The target was the monooxygenase YcnE from Saezia sanguinis, and the binder was an antibody Fv with a heavy and a light chain. The patch to be covered set a mixed chemical problem. Oily side chains from a helix and neighboring strands lay beside polar and charged helix residues, and strand backbone was also within reach. A binder had to bury the oily part without stranding polar groups. Every structure and every binding outcome below was computed from modelled complexes; none was measured.

Target sequence: MTNQIIIVAALSVKPECKQEVLQFLKGLIEKSREETGNIQYNLHQSTTDANKLTFIEIWESQKAVDTHGQTPHFKAFEAFIKDKVDALSIELMQKII

Starting design: VH: QVQLVQSGAEVKKPGASVKVSCKASGYSFLFYPISWVRQAPGQGLEWMGVINSSDNANYAQKLQGRVTMTTDTSTSTAYMELRSLRSDDTAVYYCARVANLRFDVWGQGTTVTVSS VL: DIQMTQSPSSLSASVGDRVTITCRASEDIDDDLSWYQQKPGKAPKLLIYAADTLETGVPSRFSGSGSGTDFTLTISSLQPEDFATYYCQQHKSLTTFGQGTKLEIK

Predicted structure:
Amino acid sequence: MTNQIIIVAALSVKPECKQEVLQFLKGLIEKSREETGNIQYNLHQSTTDANKLTFIEIWESQKAVDTHGQTPHFKAFEAFIKDKVDALSIELMQKII
Amino acid sequence: QVQLVQSGAEVKKPGASVKVSCKASGYSFLFYPISWVRQAPGQGLEWMGVINSSDNANYAQKLQGRVTMTTDTSTSTAYMELRSLRSDDTAVYYCARVANLRFDVWGQGTTVTVSS
Amino acid sequence: DIQMTQSPSSLSASVGDRVTITCRASEDIDDDLSWYQQKPGKAPKLLIYAADTLETGVPSRFSGSGSGTDFTLTISSLQPEDFATYYCQQHKSLTTFGQGTKLEIK
């Protein structure tokens, strides 16, 4: 069993904001992948709802996740995304099998 | 540094409701659920429920129907509302951050007194 | 509902003593058990998680053991600041606390 943390973060983006959100998220992804503890940081679109976007991230440790949450690029994301989504959910997981 | 700061003491009559706040700082509120635990005078710890930043909550069976937990991610604040108060709801109410199922950081506690 | 039963409910011990507190679950909880210390007027403090893993900053005189239904918290050499009430907590199915064990010094 590793100390790795999997993050699944789902955004239901307001349709009128989708293009603006995608542009912003490109910057977030680039900077997040530069973080020392980041193993994977990828954005996916639902095959049944084009406005549902989901991050699947892999981090080396809980400490790496805590560091990520305090970065300027993550804080900028938090501020930016507030009025651009109908829903945001974040779940931290560990692989068990 | 990670900190949870709770709202102040409350005095309520039976049948009223109380809403306690728990403001988080020093970490990303989005990543960690908040659990609520109460302790009646001279008694042990009683788990009340847990809420994540997506407002998905699980409540202790004994409190189902009387308790509502919510969050406000814009202010990094969790709320616990207990309705139809009874005298045996007199307790100190704690919020705690849940990190990988551990309650690793606790608020200072909020005393709620229910008396006629 | 998983019930957690602690033993003893209270005990007195002298500085330097080895102290053992037990916690029993009503069903198998693997190692999904934590121990907390609570001093009067203060919020609880996490000591041990996953039955035997010491939380950062907790003195090495504290240790935990057990799996399944029977768990033990041990203080190898009791210090004056260890006067407190100790709680176990299961988190296999939602969560529940034991009723507590009050440790009195001297």

Residues were numbered sequentially along each chain. In the starting model the heavy chain made the steady contacts. F31 sat among the target's V65, H68, G69, F74, I90 and L92, with L30 beside it on F74, E78 and I90. Around them, S28 reached G69 and E78, Y32 reached Q62 and D66, S54 met L88 and S89, and N100 met Q94.

Step 1: heavy-chain N100L

The edit was N100L in CDR-H3. The old asparagine hydrogen-bonded to the target's Q94. N100L was expected to improve binding, and it was carried forward. In the new model L100 packed against I5 and Q94, while heavy-chain R102 gained a hydrogen bond to Q62. The likely reason is that an oily side chain suited the neighborhood of I5 better than a polar amide did.

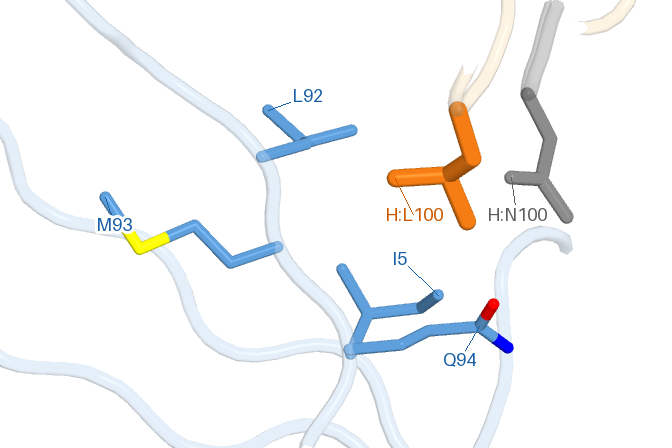
Close-up of heavy-chain N100L, with the old side chain in gray, the new one in orange and the target's I5, L92, M93 and Q94 in blue. The close-ups each come from a single predicted structure, whose polar contacts are dashed; some don't hold up in repeat predictions, and the text doesn't count them.

Step 2: light-chain L94D

The edit was L94D in CDR-L3, where the old leucine had no steady contact with the target. With L94D in place, the binder was predicted to underperform the best design so far, so the edit was dropped. D94 touched nothing steadily either. Some heavy-chain contacts shifted: Y32 gained a hydrogen bond to Q62 but left L92, and R102 lost its bond to Q62. These mixed changes do not clearly explain the result.

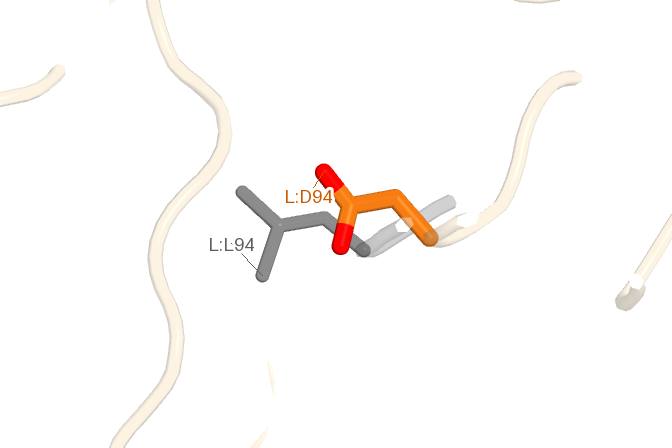
Close-up of light-chain L94D, with no target residue close enough to be drawn.

Step 3: heavy-chain F31L

The edit was F31L in CDR-H1. In the best design so far, F31 packed on the target's V65, G69, F74, I90 and L92. Checked in silico, F31L looked like a binder downgrade, and F31 was kept. L31 held on to only F74 and I90. Leucine is oily too, but it is smaller and has no aromatic ring, so it probably filled the site less well.

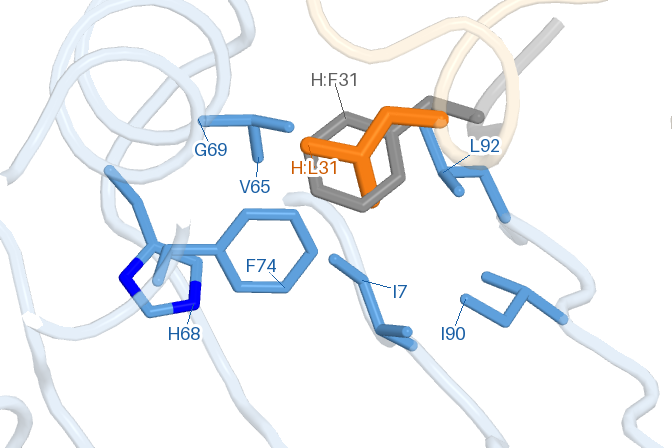
Close-up of heavy-chain F31L with the target's I7, V65, H68, G69, F74, I90 and L92.

Step 4: heavy-chain F31G and L100I

Two edits came together: F31G in CDR-H1 and L100I in CDR-H3. F31 had its broad oily contact, and L100 packed on the target's I5 and Q94. The entry for this pair read that, relative to the best design so far, predicted binding deteriorated greatly; neither edit was kept. The model settled on no trustworthy placement, so new contacts could not be read. Glycine's lack of a side chain is a plausible cause, but the pair does not separate the two effects.

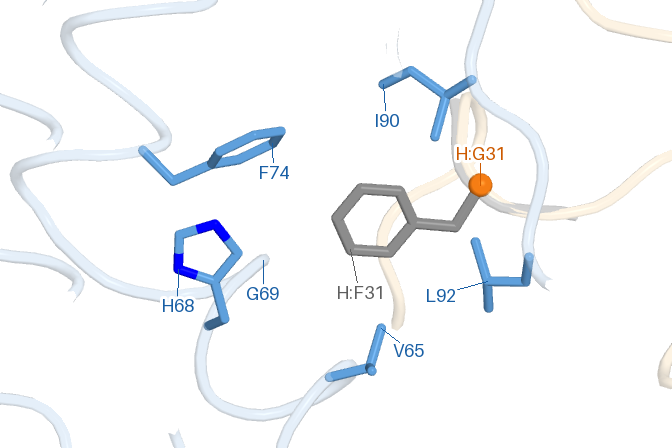
Close-up of heavy-chain F31G, laid onto the earlier design's pose, with the target's V65, H68, G69, F74, I90 and L92.

Step 5: heavy-chain F31I and Y32H

Two neighbors in CDR-H1 changed: F31I and Y32H. F31 packed as before, while Y32 lay against the target's Q62, D66 and L92 and hydrogen-bonded to D66. The complex formed by the target and the binder bearing both edits was likely looser than with the best design so far, and both were dropped. I31 kept V65, F74, I90 and L92 but not G69. H32 bonded to Q62 and kept L92, but lost D66. The smaller, non-aromatic I31 and the lost D66 contact may both have contributed.

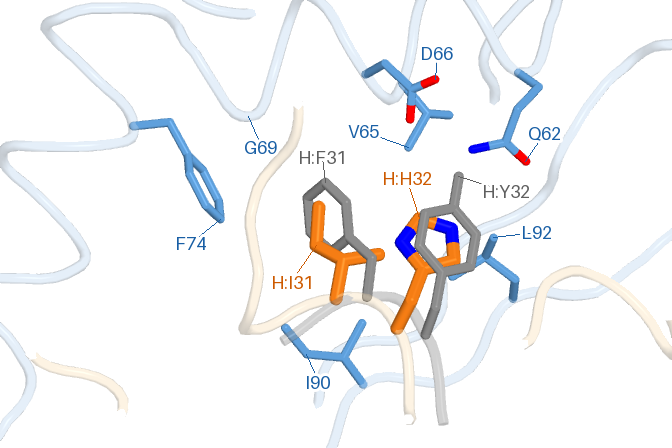
Close-up of heavy-chain F31I and Y32H with the target's Q62, V65, D66, G69, F74, I90 and L92.

Step 6: heavy-chain L100R and light-chain D32N

The edits were heavy-chain L100R and light-chain D32N. L100 packed on the target's I5 and Q94; D32, in CDR-L1, had no steady contact. Together they were expected to weaken binding, and neither was carried forward. R100 kept Q94 but lost I5, and N32 still touched nothing steadily. A charged side chain probably fit poorly beside I5, though the light-chain edit cannot be ruled out as a contributor.

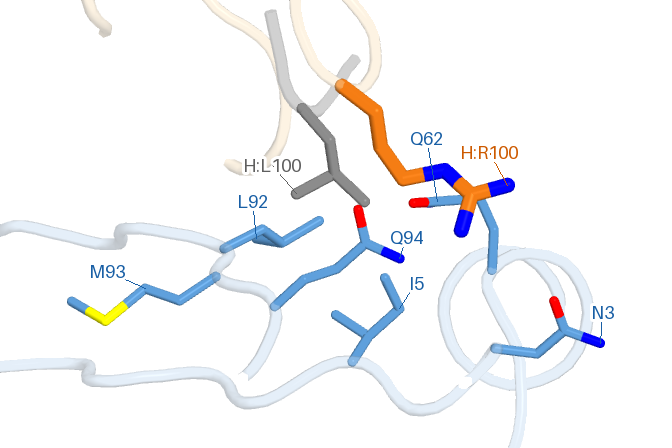
Close-up of heavy-chain L100R with the target's N3, I5, Q62, L92, M93 and Q94.

Step 7: heavy-chain F31Y

The edit was F31Y, which adds a hydroxyl to the ring that packed on the target's V65, G69, F74, I90 and L92. With F31Y in place, the binder was predicted to underperform the best design so far, and F31 stayed. Y31 kept most of that packing, added I7 and H68, and hydrogen-bonded to H68. The longer contact list did not bring a better prediction; the cost of placing a polar hydroxyl in an oily site may have outweighed it.

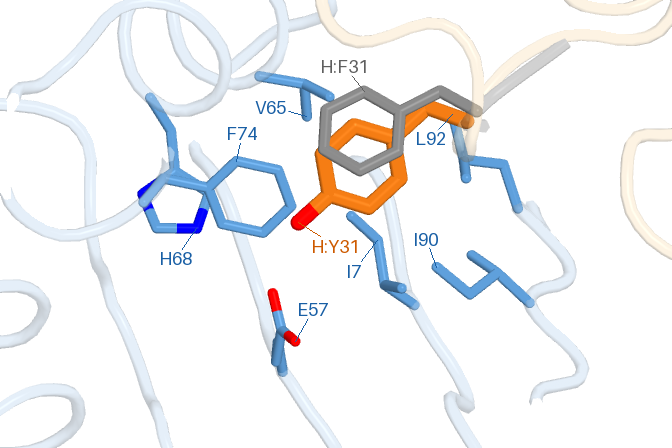
Close-up of heavy-chain F31Y with the target's I7, E57, V65, H68, F74, I90 and L92.

Step 8: heavy-chain Y27L

The edit was Y27L, at a CDR-H1 position that made only slight contact with the target's Q70. Checked in silico, Y27L looked like a binder downgrade and was not kept. The backbone of L27 hydrogen-bonded to Q70, and heavy-chain R97 formed a salt bridge with D66. Since the model gained contacts, they do not explain the poorer result.

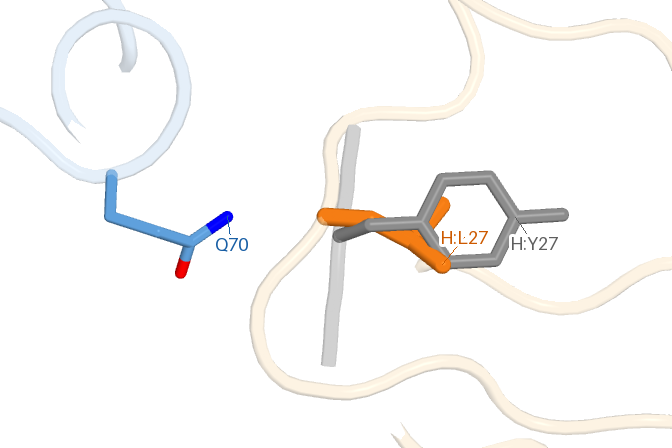
Close-up of heavy-chain Y27L with the target's Q70.

Step 9: heavy-chain F31V

The edit was F31V, again replacing the ring that packed on the target's V65, G69, F74, I90 and L92. The entry for F31V read that, relative to the best design so far, predicted binding deteriorated greatly, so F31 remained. No reliable pose emerged, leaving no new contacts to interpret. Valine is oily but much smaller than phenylalanine, and probably left the site underfilled.

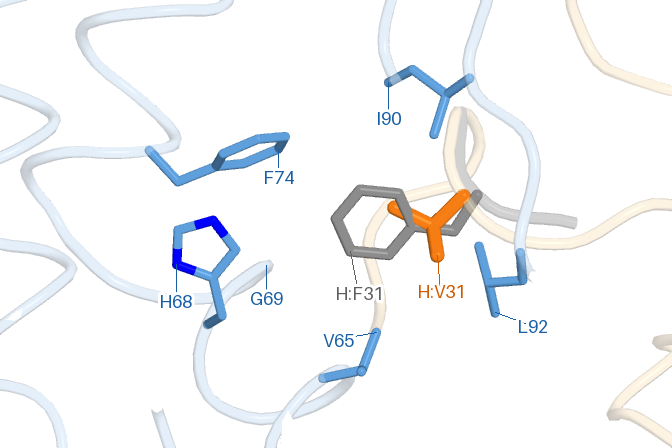
Close-up of heavy-chain F31V with the target's V65, H68, G69, F74, I90 and L92.

Step 10: heavy-chain F31L and S54G

F31L returned, now joined by S54G in CDR-H2. F31 had its usual packing, and the S54 side chain hydrogen-bonded to the backbone of the target's L88. The complex formed by the target and the binder bearing this pair was likely looser than with the best design so far; both edits were dropped. L31 kept only F74 and I90, while G54 met L88 backbone to backbone. The reduced packing of L31 again offers a likely reason, but S54G was not tested alone.

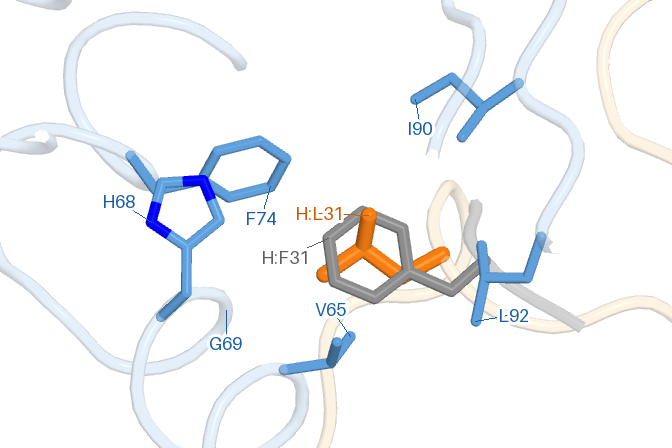
Close-up of heavy-chain F31L with the target's V65, H68, G69, F74, I90 and L92.

Step 11: heavy-chain Y27M and R97G

The edits were Y27M in CDR-H1 and R97G in CDR-H3. Y27 lightly touched the target's Q70, and R97 lightly touched Q62 and D66. The pair was expected to weaken binding by a large margin and was not kept. The modelled pose was too uncertain to yield contacts. Losing arginine's charge near D66 may have hurt, but the two effects cannot be separated.

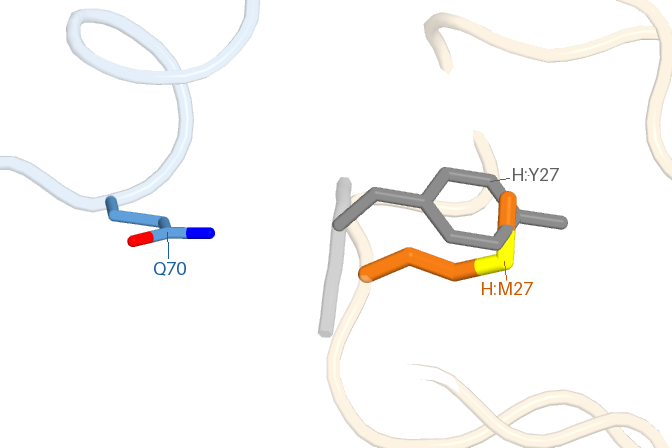
Close-up of heavy-chain Y27M with the target's Q70.

Step 12: heavy-chain S28N

The edit was S28N in CDR-H1. S28 packed on the target's G69 and hydrogen-bonded to E78. With S28N in place, the binder was predicted to outperform the best design so far, and N28 was carried forward. N28 kept both contacts and added a hydrogen bond to the backbone of G69. The larger polar side chain could probably serve both partners at once.

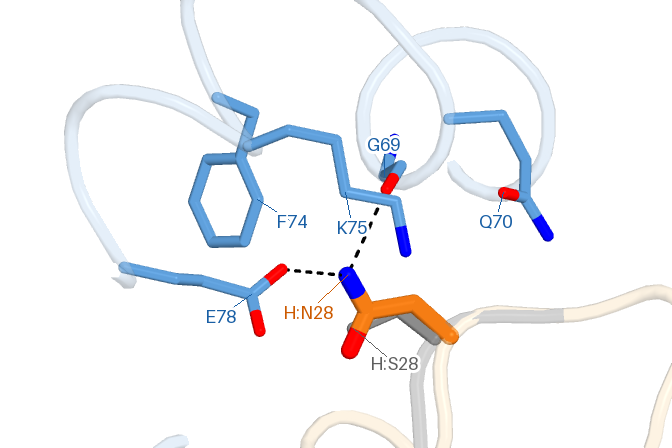
Close-up of heavy-chain S28N with the target's G69, Q70, F74, K75 and E78.

Step 13: heavy-chain F31Y

F31Y was tried again, now alongside N28. F31 still packed on the target's V65, G69, F74, I90 and L92. Checked in silico, F31Y looked like a severe binder downgrade, and F31 was kept. Y31 retained all five contacts and added I7, but this time made no hydrogen bond to H68. A hydroxyl without a clear polar partner in an oily site is a likely cost.

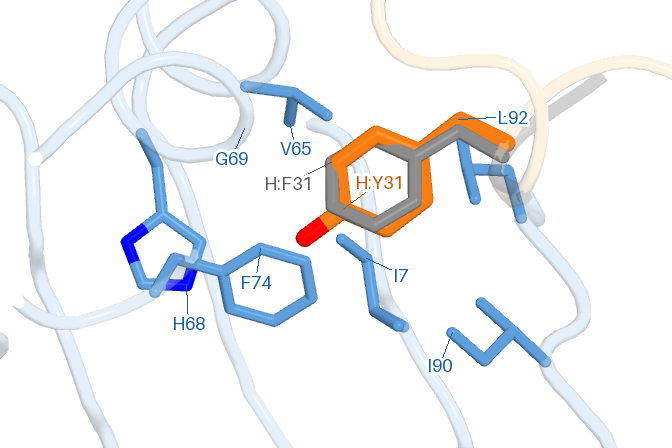
Close-up of heavy-chain F31Y with the target's I7, V65, H68, G69, F74, I90 and L92.

Step 14: heavy-chain Y32M

The edit was Y32M. Y32 packed on the target's Q62, D66 and L92 and hydrogen-bonded to D66. The entry for Y32M read that, relative to the best design so far, predicted binding deteriorated greatly, so Y32 stayed. M32 kept Q62 and L92 but lost D66, even though R97 now formed a salt bridge there. Methionine has neither a ring nor a hydroxyl, and probably could not replace tyrosine's mix of packing and polarity.

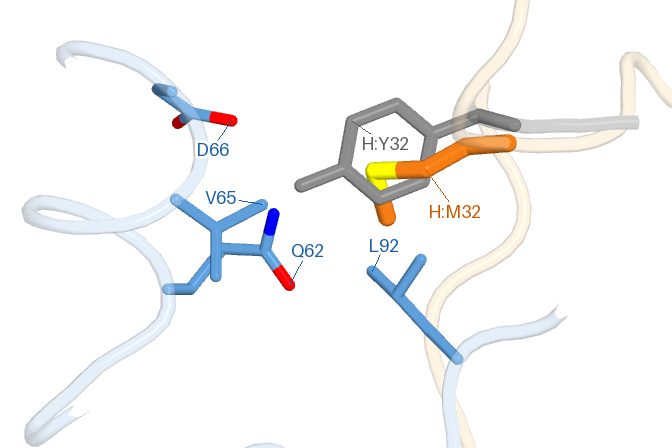
Close-up of heavy-chain Y32M with the target's Q62, V65, D66 and L92.

Step 15: heavy-chain S54R

The edit was S54R in CDR-H2, where the S54 side chain hydrogen-bonded to the backbone of the target's L88. The complex formed by the target and the binder bearing S54R was likely looser than with the best design so far, and the edit was dropped. R54 packed on L88 and S89 but lost the hydrogen bond. A long, charged side chain was probably a poor substitute for a small polar one.

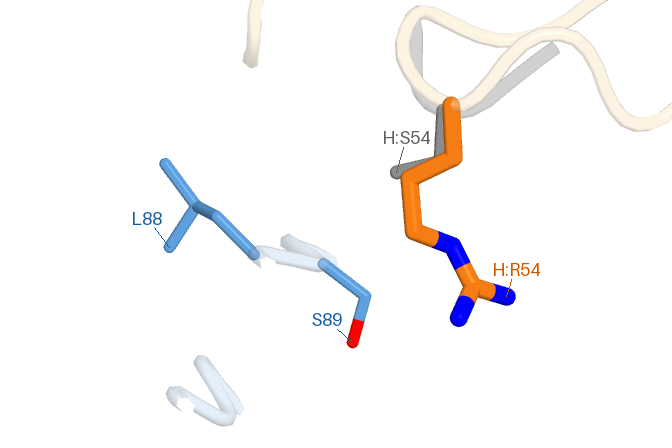
Close-up of heavy-chain S54R with the target's L88 and S89.

Step 16: heavy-chain N28T and A99F

The edits were N28T in CDR-H1 and A99F in CDR-H3. N28 packed on the target's G69 and hydrogen-bonded to its backbone and to E78; A99 only grazed Q62. Together they were expected to improve binding, and both were carried forward. T28 kept the G69 contacts, added packing on F74, and exchanged the E78 bond for one to Q70. F99 packed on I5, Q62 and L92. The added aromatic surface is a likely source of the gain, but the pair leaves the credit shared.

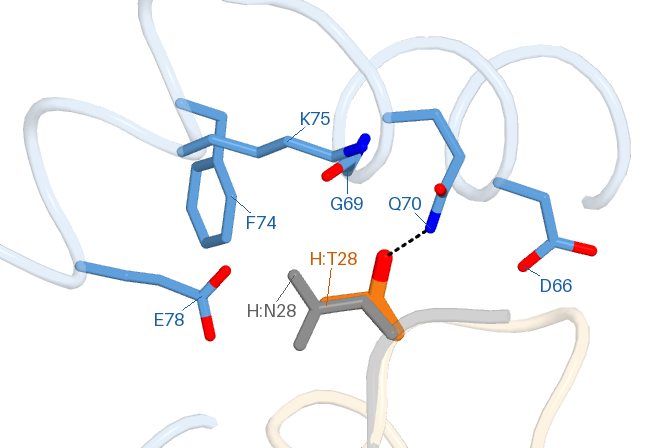
Close-up of heavy-chain N28T with the target's D66, G69, Q70, F74, K75 and E78.

Step 17: heavy-chain S54T

The edit was S54T. S54 now hydrogen-bonded to the backbone of the target's L88 and S89 and packed on S89. With S54T in place, the binder was predicted to match the best design so far, so S54 was retained. T54 packed on L88 without the hydrogen bonds. Threonine's extra methyl group may have offset their loss.

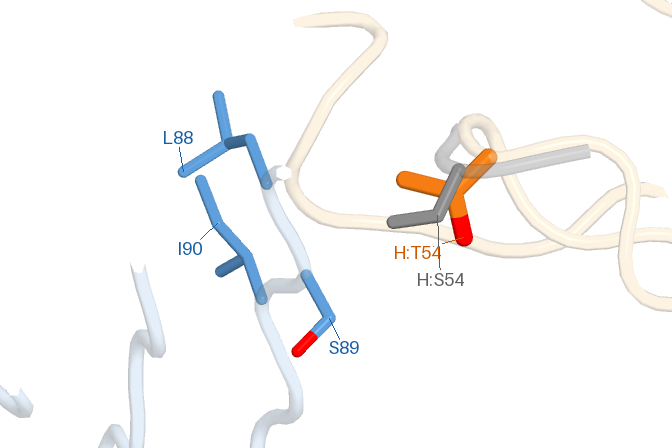
Close-up of heavy-chain S54T with the target's L88, S89 and I90.

The final design

The overall best was the design from step 16, carrying heavy-chain S28T, A99F and N100L relative to the start. It was predicted to bind far better than the starting design, with a confidently modelled interface.

Final design: VH: QVQLVQSGAEVKKPGASVKVSCKASGYTFLFYPISWVRQAPGQGLEWMGVINSSDNANYAQKLQGRVTMTTDTSTSTAYMELRSLRSDDTAVYYCARVFLLRFDVWGQGTTVTVSS VL: DIQMTQSPSSLSASVGDRVTITCRASEDIDDDLSWYQQKPGKAPKLLIYAADTLETGVPSRFSGSGSGTDFTLTISSLQPEDFATYYCQQHKSLTTFGQGTKLEIK

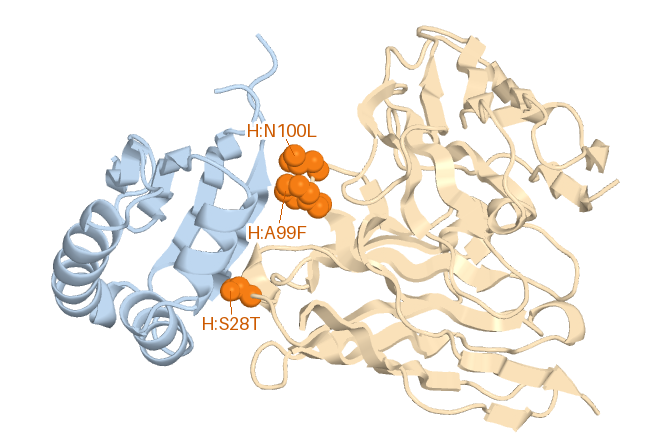
The whole final complex, with the target in pale blue, the binder in pale orange and the side chains that differ from the start as orange spheres.

What this target wants from a binder

The predictions favor a heavy-chain interface built around F31. The oily site formed by the target's V65, G69, F74, I90 and L92 called for a large, nonpolar aromatic side chain. Leucine and valine fared worse alone, glycine and isoleucine fared worse in pairs, and tyrosine fared worse twice.

Next to it, Y32 is best kept: it combines packing on L92 with hydrogen bonds to Q62 and D66. Methionine was much worse, and histidine was worse alongside F31I. At position 28, a small or medium polar side chain that reaches G69 is favored. Asparagine improved on serine; threonine came with a further gain, though A99F was changed at the same time.

In CDR-H3, the predictions favor oily residues near I5, L92 and M93. L100 improved on asparagine, while arginine there was worse in a paired test. F99 is promising but was never isolated from N28T. At position 54, small polar residues suit the strand backbone at L88 and S89: serine and threonine came out about equal, and arginine was worse.

The main things to avoid are shrinking F31 or adding a hydroxyl to it, and putting charge at positions 54 or 100. Y27 also deserves caution, since Y27L was worse for reasons the contacts do not show. The light chain made no steady contact at the positions tested, yet L94D still scored worse in prediction, so distance from the target does not make an edit harmless.